User: The target is a DUF6074 family protein from Methylobacteriaceae.

Target sequence: MAAILAFPLARRRGLIRKQGARLAEMPPREAEKHLAYLLRQQGEAMGRRGLDPAEIERQVAALETAVRCEIVRNLASYGGAA

Starting antibody Fv, with heavy (HC) and light (LC) chains each numbered sequentially: VH: EVQLQESGPSLVKPSQTLSLTCSVTGDSITSEFFSWIRKFPGNKLEYMGYIGSRGYTNYHPSLKSRISITRDTSKNQHYLQLSSVTTEDTATYYCANFDDDYWGEGTLVTVSA VL: DIVLTQSPATLSVTPGDSVSLSCRASQSVRKYLHWYQQKSHESPRLLIKYASELESGIPSRFSGSGSGTDFTLSINSVETEDFGMYFCQQDYGNVVTFGGGTKLEIK

Structure prediction before any mutation:
């Protein structure tokens, strides 16, 4: 049985774009700390909604990958190597 | 409260691989990043790299070809491997939860023929 | 890599003296500069984070100032327990780096 997502797909894309842009403007280590905090908060929220641990891990991993890709996209939007 | 402890050999021969284990005990960890730092004779510190709780790693560029930081979440352990060591790798090695300022006691590793 | 240059290399003082330790970065690290203390046979201990924020449990005689490239750690009325090594550390760049350290020793 598939677990229910914590929030709508469209809102999740908005979160990813906002966080990717925000984190791309930070120093790398600071960005890593904020990303870790975001992922922990999202996982805890899913746990409060009753998702099982394996599904939480899958969704948190997917969110991490998506945000990291968005960070790279934002850094690359200036047209190449800096 | 978190406690970190390094373990591994204190003497390694040149060209071998240095392998260290960091054992983490306790709870209430707010940061999920675990780092390796070393202190050379003469009190110079070098940040070697980190691993996050989800396996993402970042290494000092000068070590990138020789370093591997890995983890075993089921054992609460993190591992450092540094290949092709020379006497210049003689140092005290620390594992740390750097962001929350938890450090192991450090372990001196001497690289000598 | 961002190079952190600490001066002086050694500072010899009498307990009760007030001292300042300098850390200069090769390029701006904004406020992402932190100070550590390491006494003999101990692990490093965080004193100051983000240039001027005193870490919990650290005595108020320690303070930090600066931003960009020039930073100062100040110790008002040095106590015998303060002797040891002091390092600055930055995490603004892609590579975390430490300064070379200042040894605070008894005169």
């Amino acid at each position: 049985m598939a677990a229910i997502l914590a929030f709508p797909l469209a809102r999740r894309r908005g979160l990813i774009r906002k966080q990717g842009a925000r984190l791309a403007e930070m120093p790398p280590r600071e960005a890593e700390k904020h990303l870790a905090y975001l992922l922990r908060q999202q996982g805890e929220a899913m746990g409060r909604r009753g998702l099982d641990p394996a599904e939480i891990e899958r969704q948190v991993a997917a969110l991490e990958t998506a945000v990291r890709c968005e960070i790279v996209r934002n850094l690359a939007s200036y047209g190449g190597a800096a | 409260e978190v406690q970190l402890q390094e373990s591994g050999p204190s003497l390694v021969k040149p060209s071998q691989t240095l392998s260290l284990t960091c054992s983490v005990t306790g709870d209430s960890i707010t940061s999920e990043f675990f780092s390796w730092i070393r202190k050379f004779p003469g009190n110079k510190l070098e940040y070697m790299g980190y691993i996050g709780s989800r396996g993402y790693t970042n290494y000092h560029p000068s070590l990138k070809s020789r370093i591997s930081i890995t983890r075993d979440t089921s054992k609460n352990q993190h591992y450092l491997q540094l290949s092709s060591v020379t006497t210049e790798d003689t140092a005290t090695y620390y594992c740390a939860n750097f962001d929350d300022d938890y450090w192991g006691e450090g372990t001196l590793v001497t690289v000598s023929a | 890599d961002i190079v952190l240059t600490q001066s002086p290399a050694t500072l010899s003082v009498t307990p009760g003296d007030s001292v300042s330790l300098s850390c200069r970065a090769s390029q701006s690290v904004r406020k992402y500069l932190h100070w550590y203390q390491q006494k003999s046979h101990e692990s490093p201990r965080l004193l100051i984070k983000y240039a001027s924020e005193l870490e919990s449990g650290i005595p108020s005689r320690f303070s930090g100032s600066g931003s960009g490239t020039d930073f100062t750690l100040s110790i008002n009325s040095v106590e015998t327990e303060d002797f040891g090594m002091y390092f600055c550390q930055q995490d603004y760049g892609n590579v975390v780096t430490f300064g070379g350290g200042t040894k605070l020793e008894i005169k």

Expert: All structures and binding effects here are computed predictions, not measurements.

User: The first mutant is HC T to A at position 30, where the backbone hydrogen-bonds to target R40. Which way does it push predicted binding?

Expert: Neither way, so the start remains the working design. A30 keeps no steady contact, suggesting that the bond contributes little.

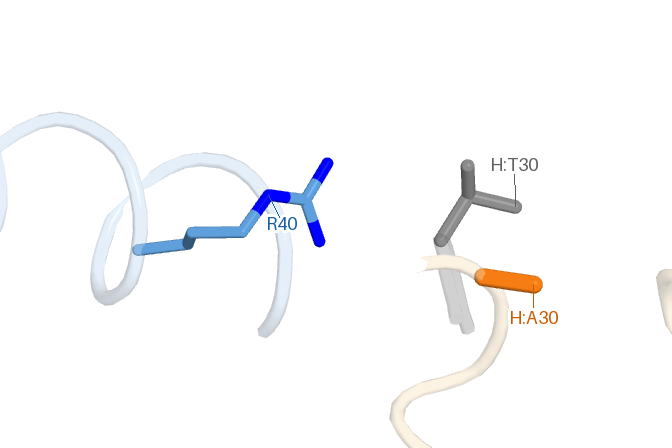
HC T30A near target R40, with the old side chain gray, the new one orange and target residues blue. Throughout, dashed lines are the polar contacts of just the one model drawn; the text goes by what most predictions agree on, which may be fewer bonds.

User: HC R54 forms salt bridges with target E57 and E64 and lies against V60 and A61; LC Y32 rests on target P27 and E30. Does HC R to N at position 54 with LC Y to P at position 32 weaken predicted binding?

Expert: Yes, and no reliable pose emerges. Losing either the charge or the ring could be responsible.

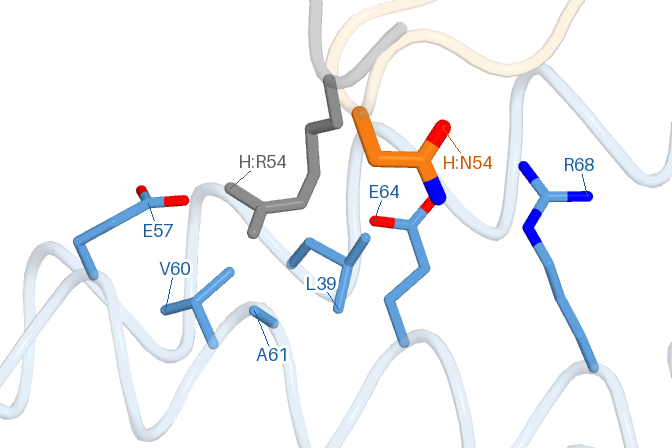
HC R54N, overlaid on the earlier pose, with target E57, V60, A61 and E64.

User: Is HC T to Q at position 30, by target R40, with LC N to L at position 94, which grazes target P28, likely to strengthen binding?

Expert: No, it probably weakens it. The pose is uncertain, and these marginal contacts don't explain why.

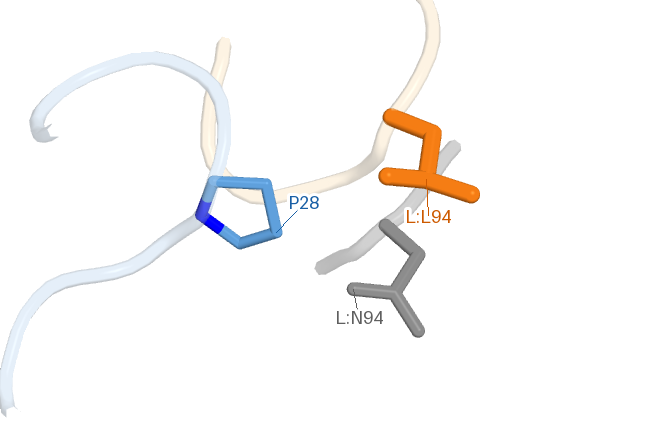
LC N94L beside target P28.

User: Does HC R to H at position 54 alone, at those salt bridges, gain or lose predicted affinity?

Expert: It loses affinity, with no dependable pose. Histidine is shorter and mostly neutral, so it presumably cannot bridge target E57 and E64.

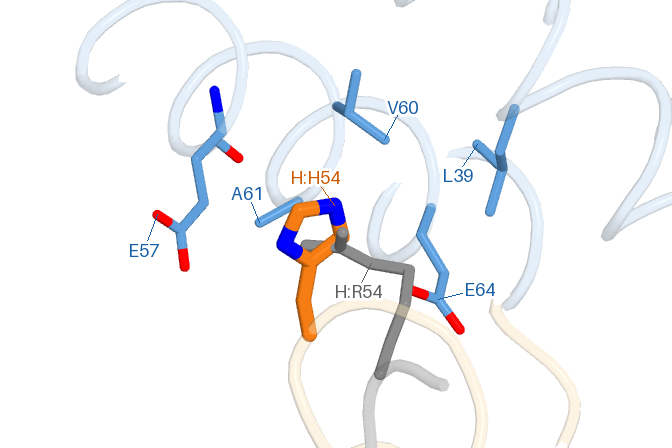
HC R54H with target L39, E57, V60, A61 and E64.

User: HC D99 pairs with target R29 and touches K33. What is the predicted effect of HC D to I at position 99 with HC T to V at position 30, by target R40?

Expert: Negative. The pose is unresolved. Removing an acid beside two basic residues is a plausible cause, though the valine may contribute.

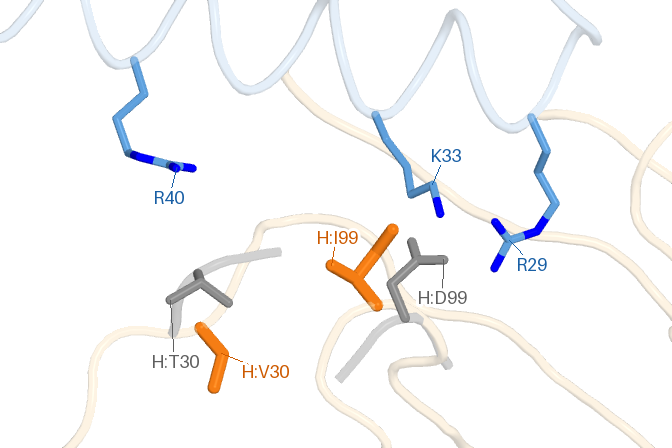
HC D99I and T30V, overlaid on the earlier pose, with target R29, K33 and R40.

User: Where does LC Y to A at position 32 alone, over target P27 and E30, send predicted binding?

Expert: Downward, with no trustworthy pose. Alanine is probably too small to cover the proline.

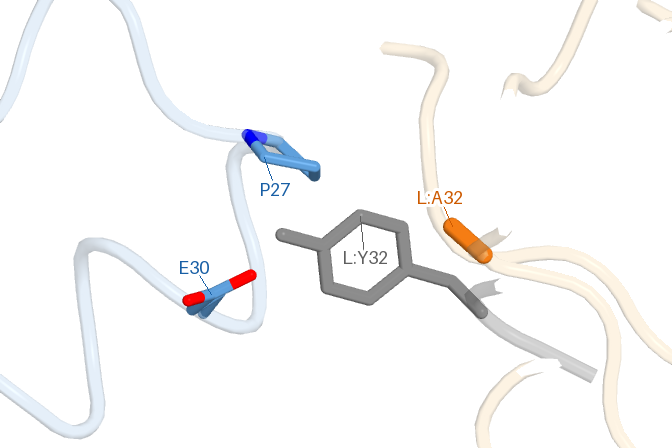
LC Y32A with target P27 and E30.

User: HC F98 and LC D91 both lie against target R29, the aspartate forming a salt bridge. Does HC F to L at position 98 with LC D to E at position 91 weaken predicted binding?

Expert: No, it strengthens it, and this becomes the working design. E91 keeps the bridge while L98 only brushes R29. HC F33, Y50 and S53 gain contacts with target K33, R29 and A36 respectively, and LC V96 leaves R29. A longer acid and a smaller neighbor may seat the arginine better, but their effects can't be separated.

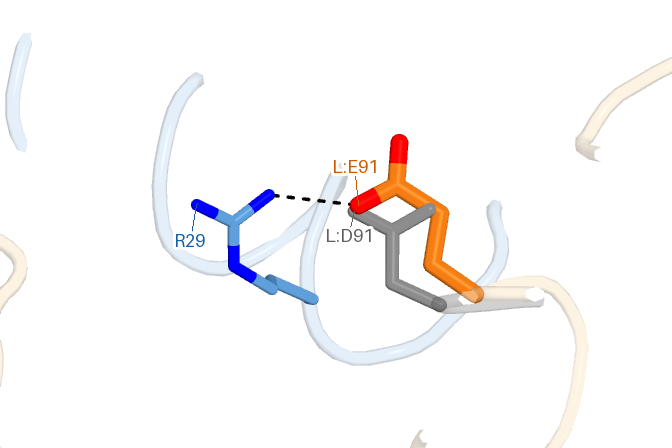
LC D91E with target R29.

User: HC F33 now covers target E32, K33 and A36, and LC Y92 covers target P27. Is HC F to K at position 33 with LC Y to L at position 92 likely to strengthen binding?

Expert: No, it probably weakens it greatly, and no clear pose remains. The new lysine may be repelled by target R29 and K33, though it isn't tested alone.

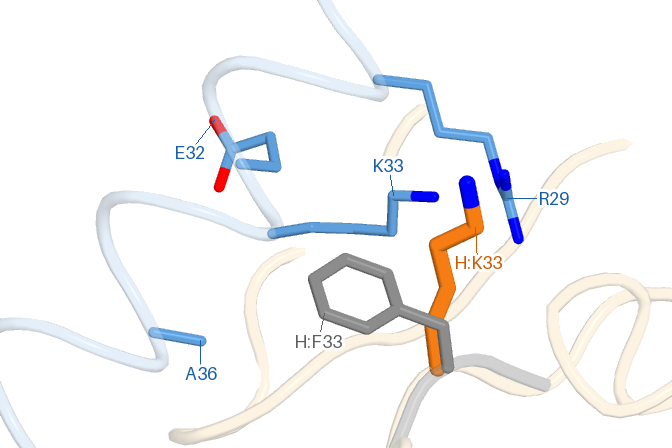
HC F33K, overlaid on the earlier pose, with target R29, E32, K33 and A36.

User: HC S53 touches target A36, and HC Y56 touches target E32 and R68. Is predicted affinity gained or lost with S to R at position 53 and Y to F at position 56?

Expert: Lost, and the pose is doubtful. Arginine may crowd A36, or the tyrosine's hydroxyl may be missed among charged neighbors.

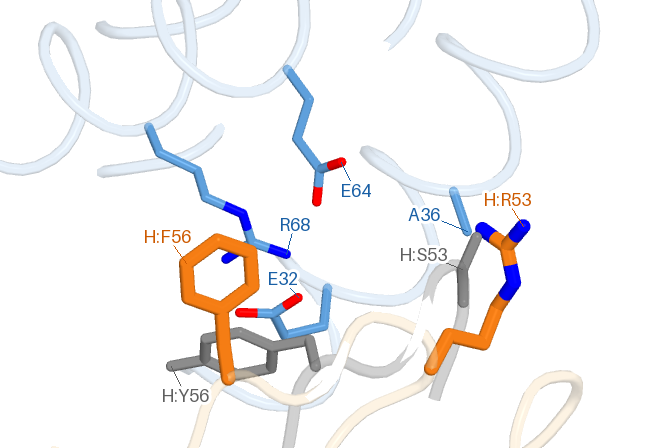
HC Y56F and S53R with target E32, A36, E64 and R68.

User: HC D99 now bridges target R29 and K33. What is the predicted effect of HC D to G at position 99 with HC F to L at position 33, over target E32, K33 and A36?

Expert: Strongly negative, without a settled pose. Glycine removes the charge and may loosen the loop, but leucine could share the blame.

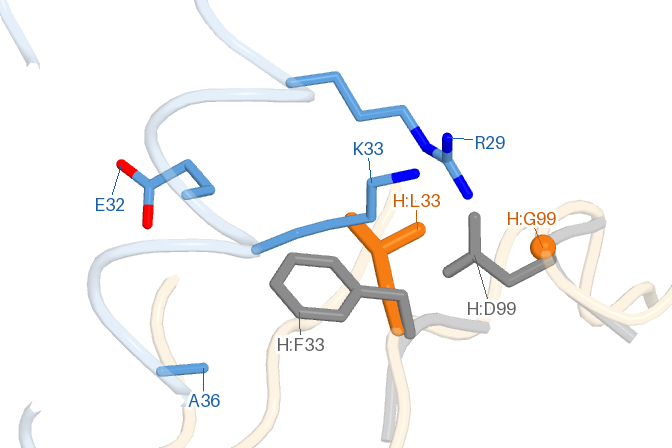
HC F33L and D99G, overlaid on the earlier pose, with target R29, E32, K33 and A36.

User: LC E91 pairs with target R29, and LC G93 skims target P28. Which way do E to Y at position 91 and G to W at position 93 move predicted binding?

Expert: Sharply downward, with no credible pose. R29 loses an acidic partner, and two large rings may not fit.

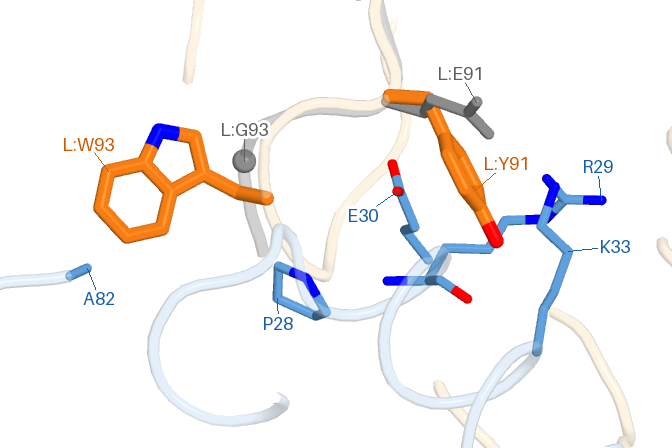
LC E91Y and G93W, overlaid on the earlier pose, with target P28, R29 and E30.

User: Does HC Y to E at position 56, against target E32 and R68, weaken predicted binding?

Expert: Yes, and the pose is unclear. Glutamate might pair with R68, but it probably loses the ring's packing and repels target E32.

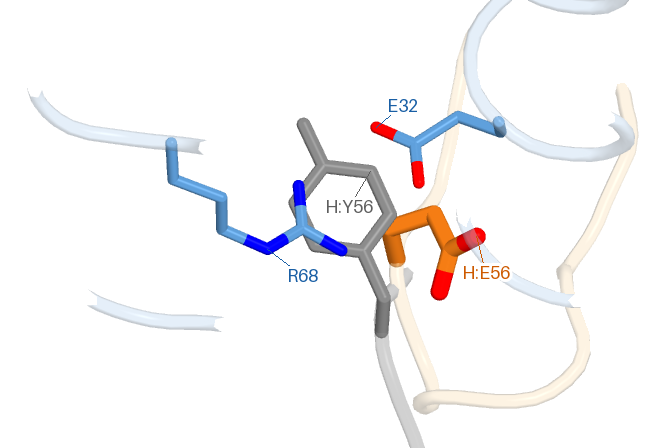
HC Y56E with target E32 and R68.

User: Is HC F to M at position 33, over target E32, K33 and A36, with LC Y to N at position 92, over target P27, likely to strengthen binding?

Expert: Yes, likely, and both mutations enter the working design. M33 lies against target R29 and E32, while N92 hardly reaches P27. HC R54 picks up target L39, and HC S53 leaves A36. Flexible, uncharged methionine may fit well along charged side chains, though neither mutation is isolated.

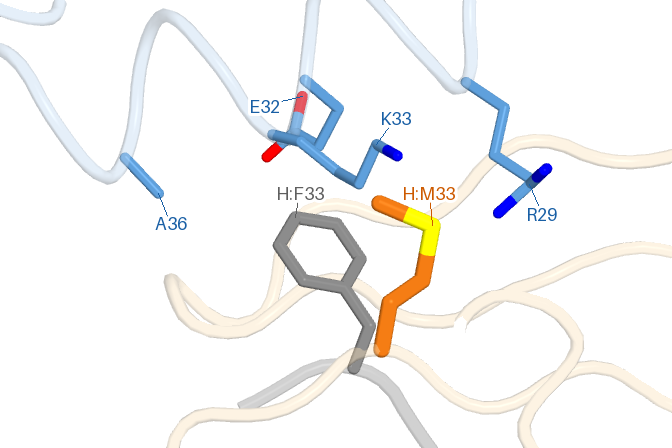
HC F33M with target R29, E32, K33 and A36.

User: LC Y32 now touches only target P27. Does LC Y to V at position 32 gain or lose predicted affinity?

Expert: Neither, so tyrosine stays. Valine still meets P27, suggesting that modest nonpolar bulk suffices in this design.

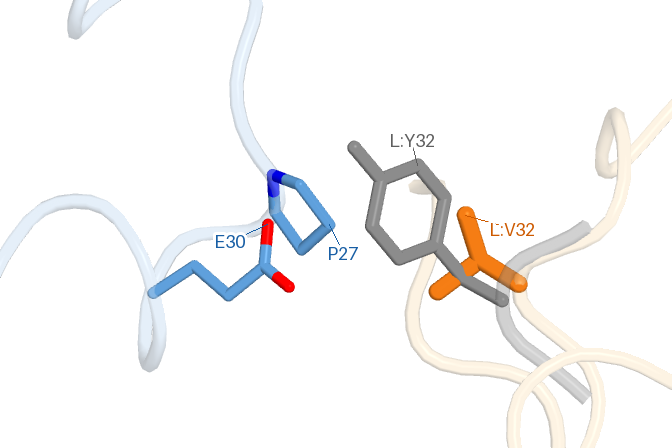
LC Y32V with target P27 and E30.

User: LC N92 and G93 lightly touch target P27 and P28, respectively. What is the predicted effect of N to G at position 92 with G to L at position 93?

Expert: Neutral, so neither is kept. The pose shifts: G92 has no steady contact, L93 reaches target Y78, and HC E32 meets target E32 and A36. HC M33 trades target E32 for P28, while HC Y50 and R54 lose target R29 and L39. The gains and losses seem to cancel.

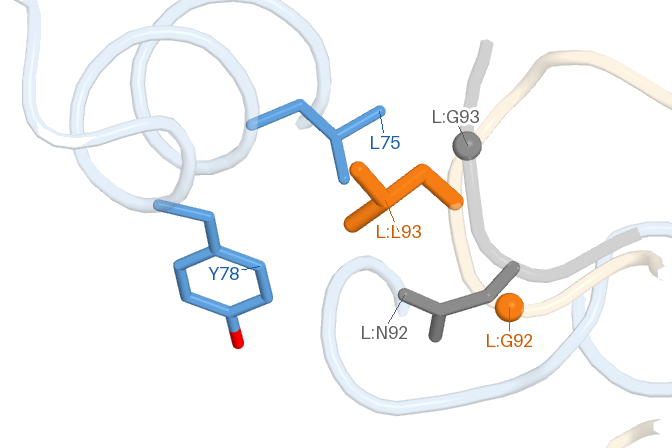
LC G93L and N92G with target L75 and Y78, the old binder overlaid on the new pose.

User: HC D100 has no steady target contact. In which direction does D to L at position 100 push predicted binding?

Expert: Upward, and it joins the working design. L100 packs against target R29, the HC L98 backbone hydrogen-bonds to R29, and HC Y50 bonds to target E32. HC M33 moves from R29 to K33, while HC R54 and Y56 let go of target L39 and E32. Leucine probably covers the arginine's hydrocarbon stem, which the aspartate left unused.

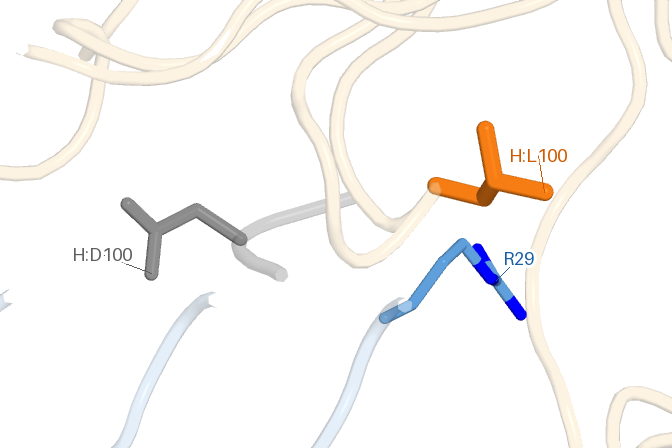
HC D100L with target R29, the old binder overlaid on the new pose.

User: Which design is best overall?

Expert: This last one, carrying HC F33M, F98L and D100L with LC D91E and Y92N. It is predicted to bind far better than the start, with moderate confidence in its interface.

Final sequence: VH: EVQLQESGPSLVKPSQTLSLTCSVTGDSITSEMFSWIRKFPGNKLEYMGYIGSRGYTNYHPSLKSRISITRDTSKNQHYLQLSSVTTEDTATYYCANLDLDYWGEGTLVTVSA VL: DIVLTQSPATLSVTPGDSVSLSCRASQSVRKYLHWYQQKSHESPRLLIKYASELESGIPSRFSGSGSGTDFTLSINSVETEDFGMYFCQQENGNVVTFGGGTKLEIK

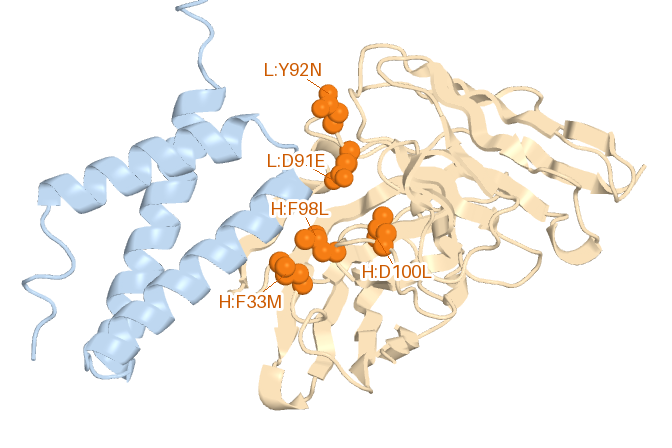
The final complex, target pale blue and binder pale orange, with side chains that differ from the start as orange spheres.

User: What does this target want from a binder?

Expert: The predictions favor surrounding target R29 with an acid at LC 91 and nonpolar side chains, notably leucine at HC 100, alongside HC L98, HC Y50 and LC V96. Target K33 takes an acid at HC 99, methionine at HC 33 and a hydrogen bond from LC Y50. Target E57 and E64 favor arginine at HC 54, R68 favors tyrosine at HC 56, and P27 favors tyrosine or valine at LC 32.

They argue against shortening HC R54, putting alanine at LC 32 or placing an acid at HC 56. Removing the acid at HC 99 or LC 91, or putting lysine or leucine at HC 33, also looks unfavorable, though that evidence comes only from double mutants.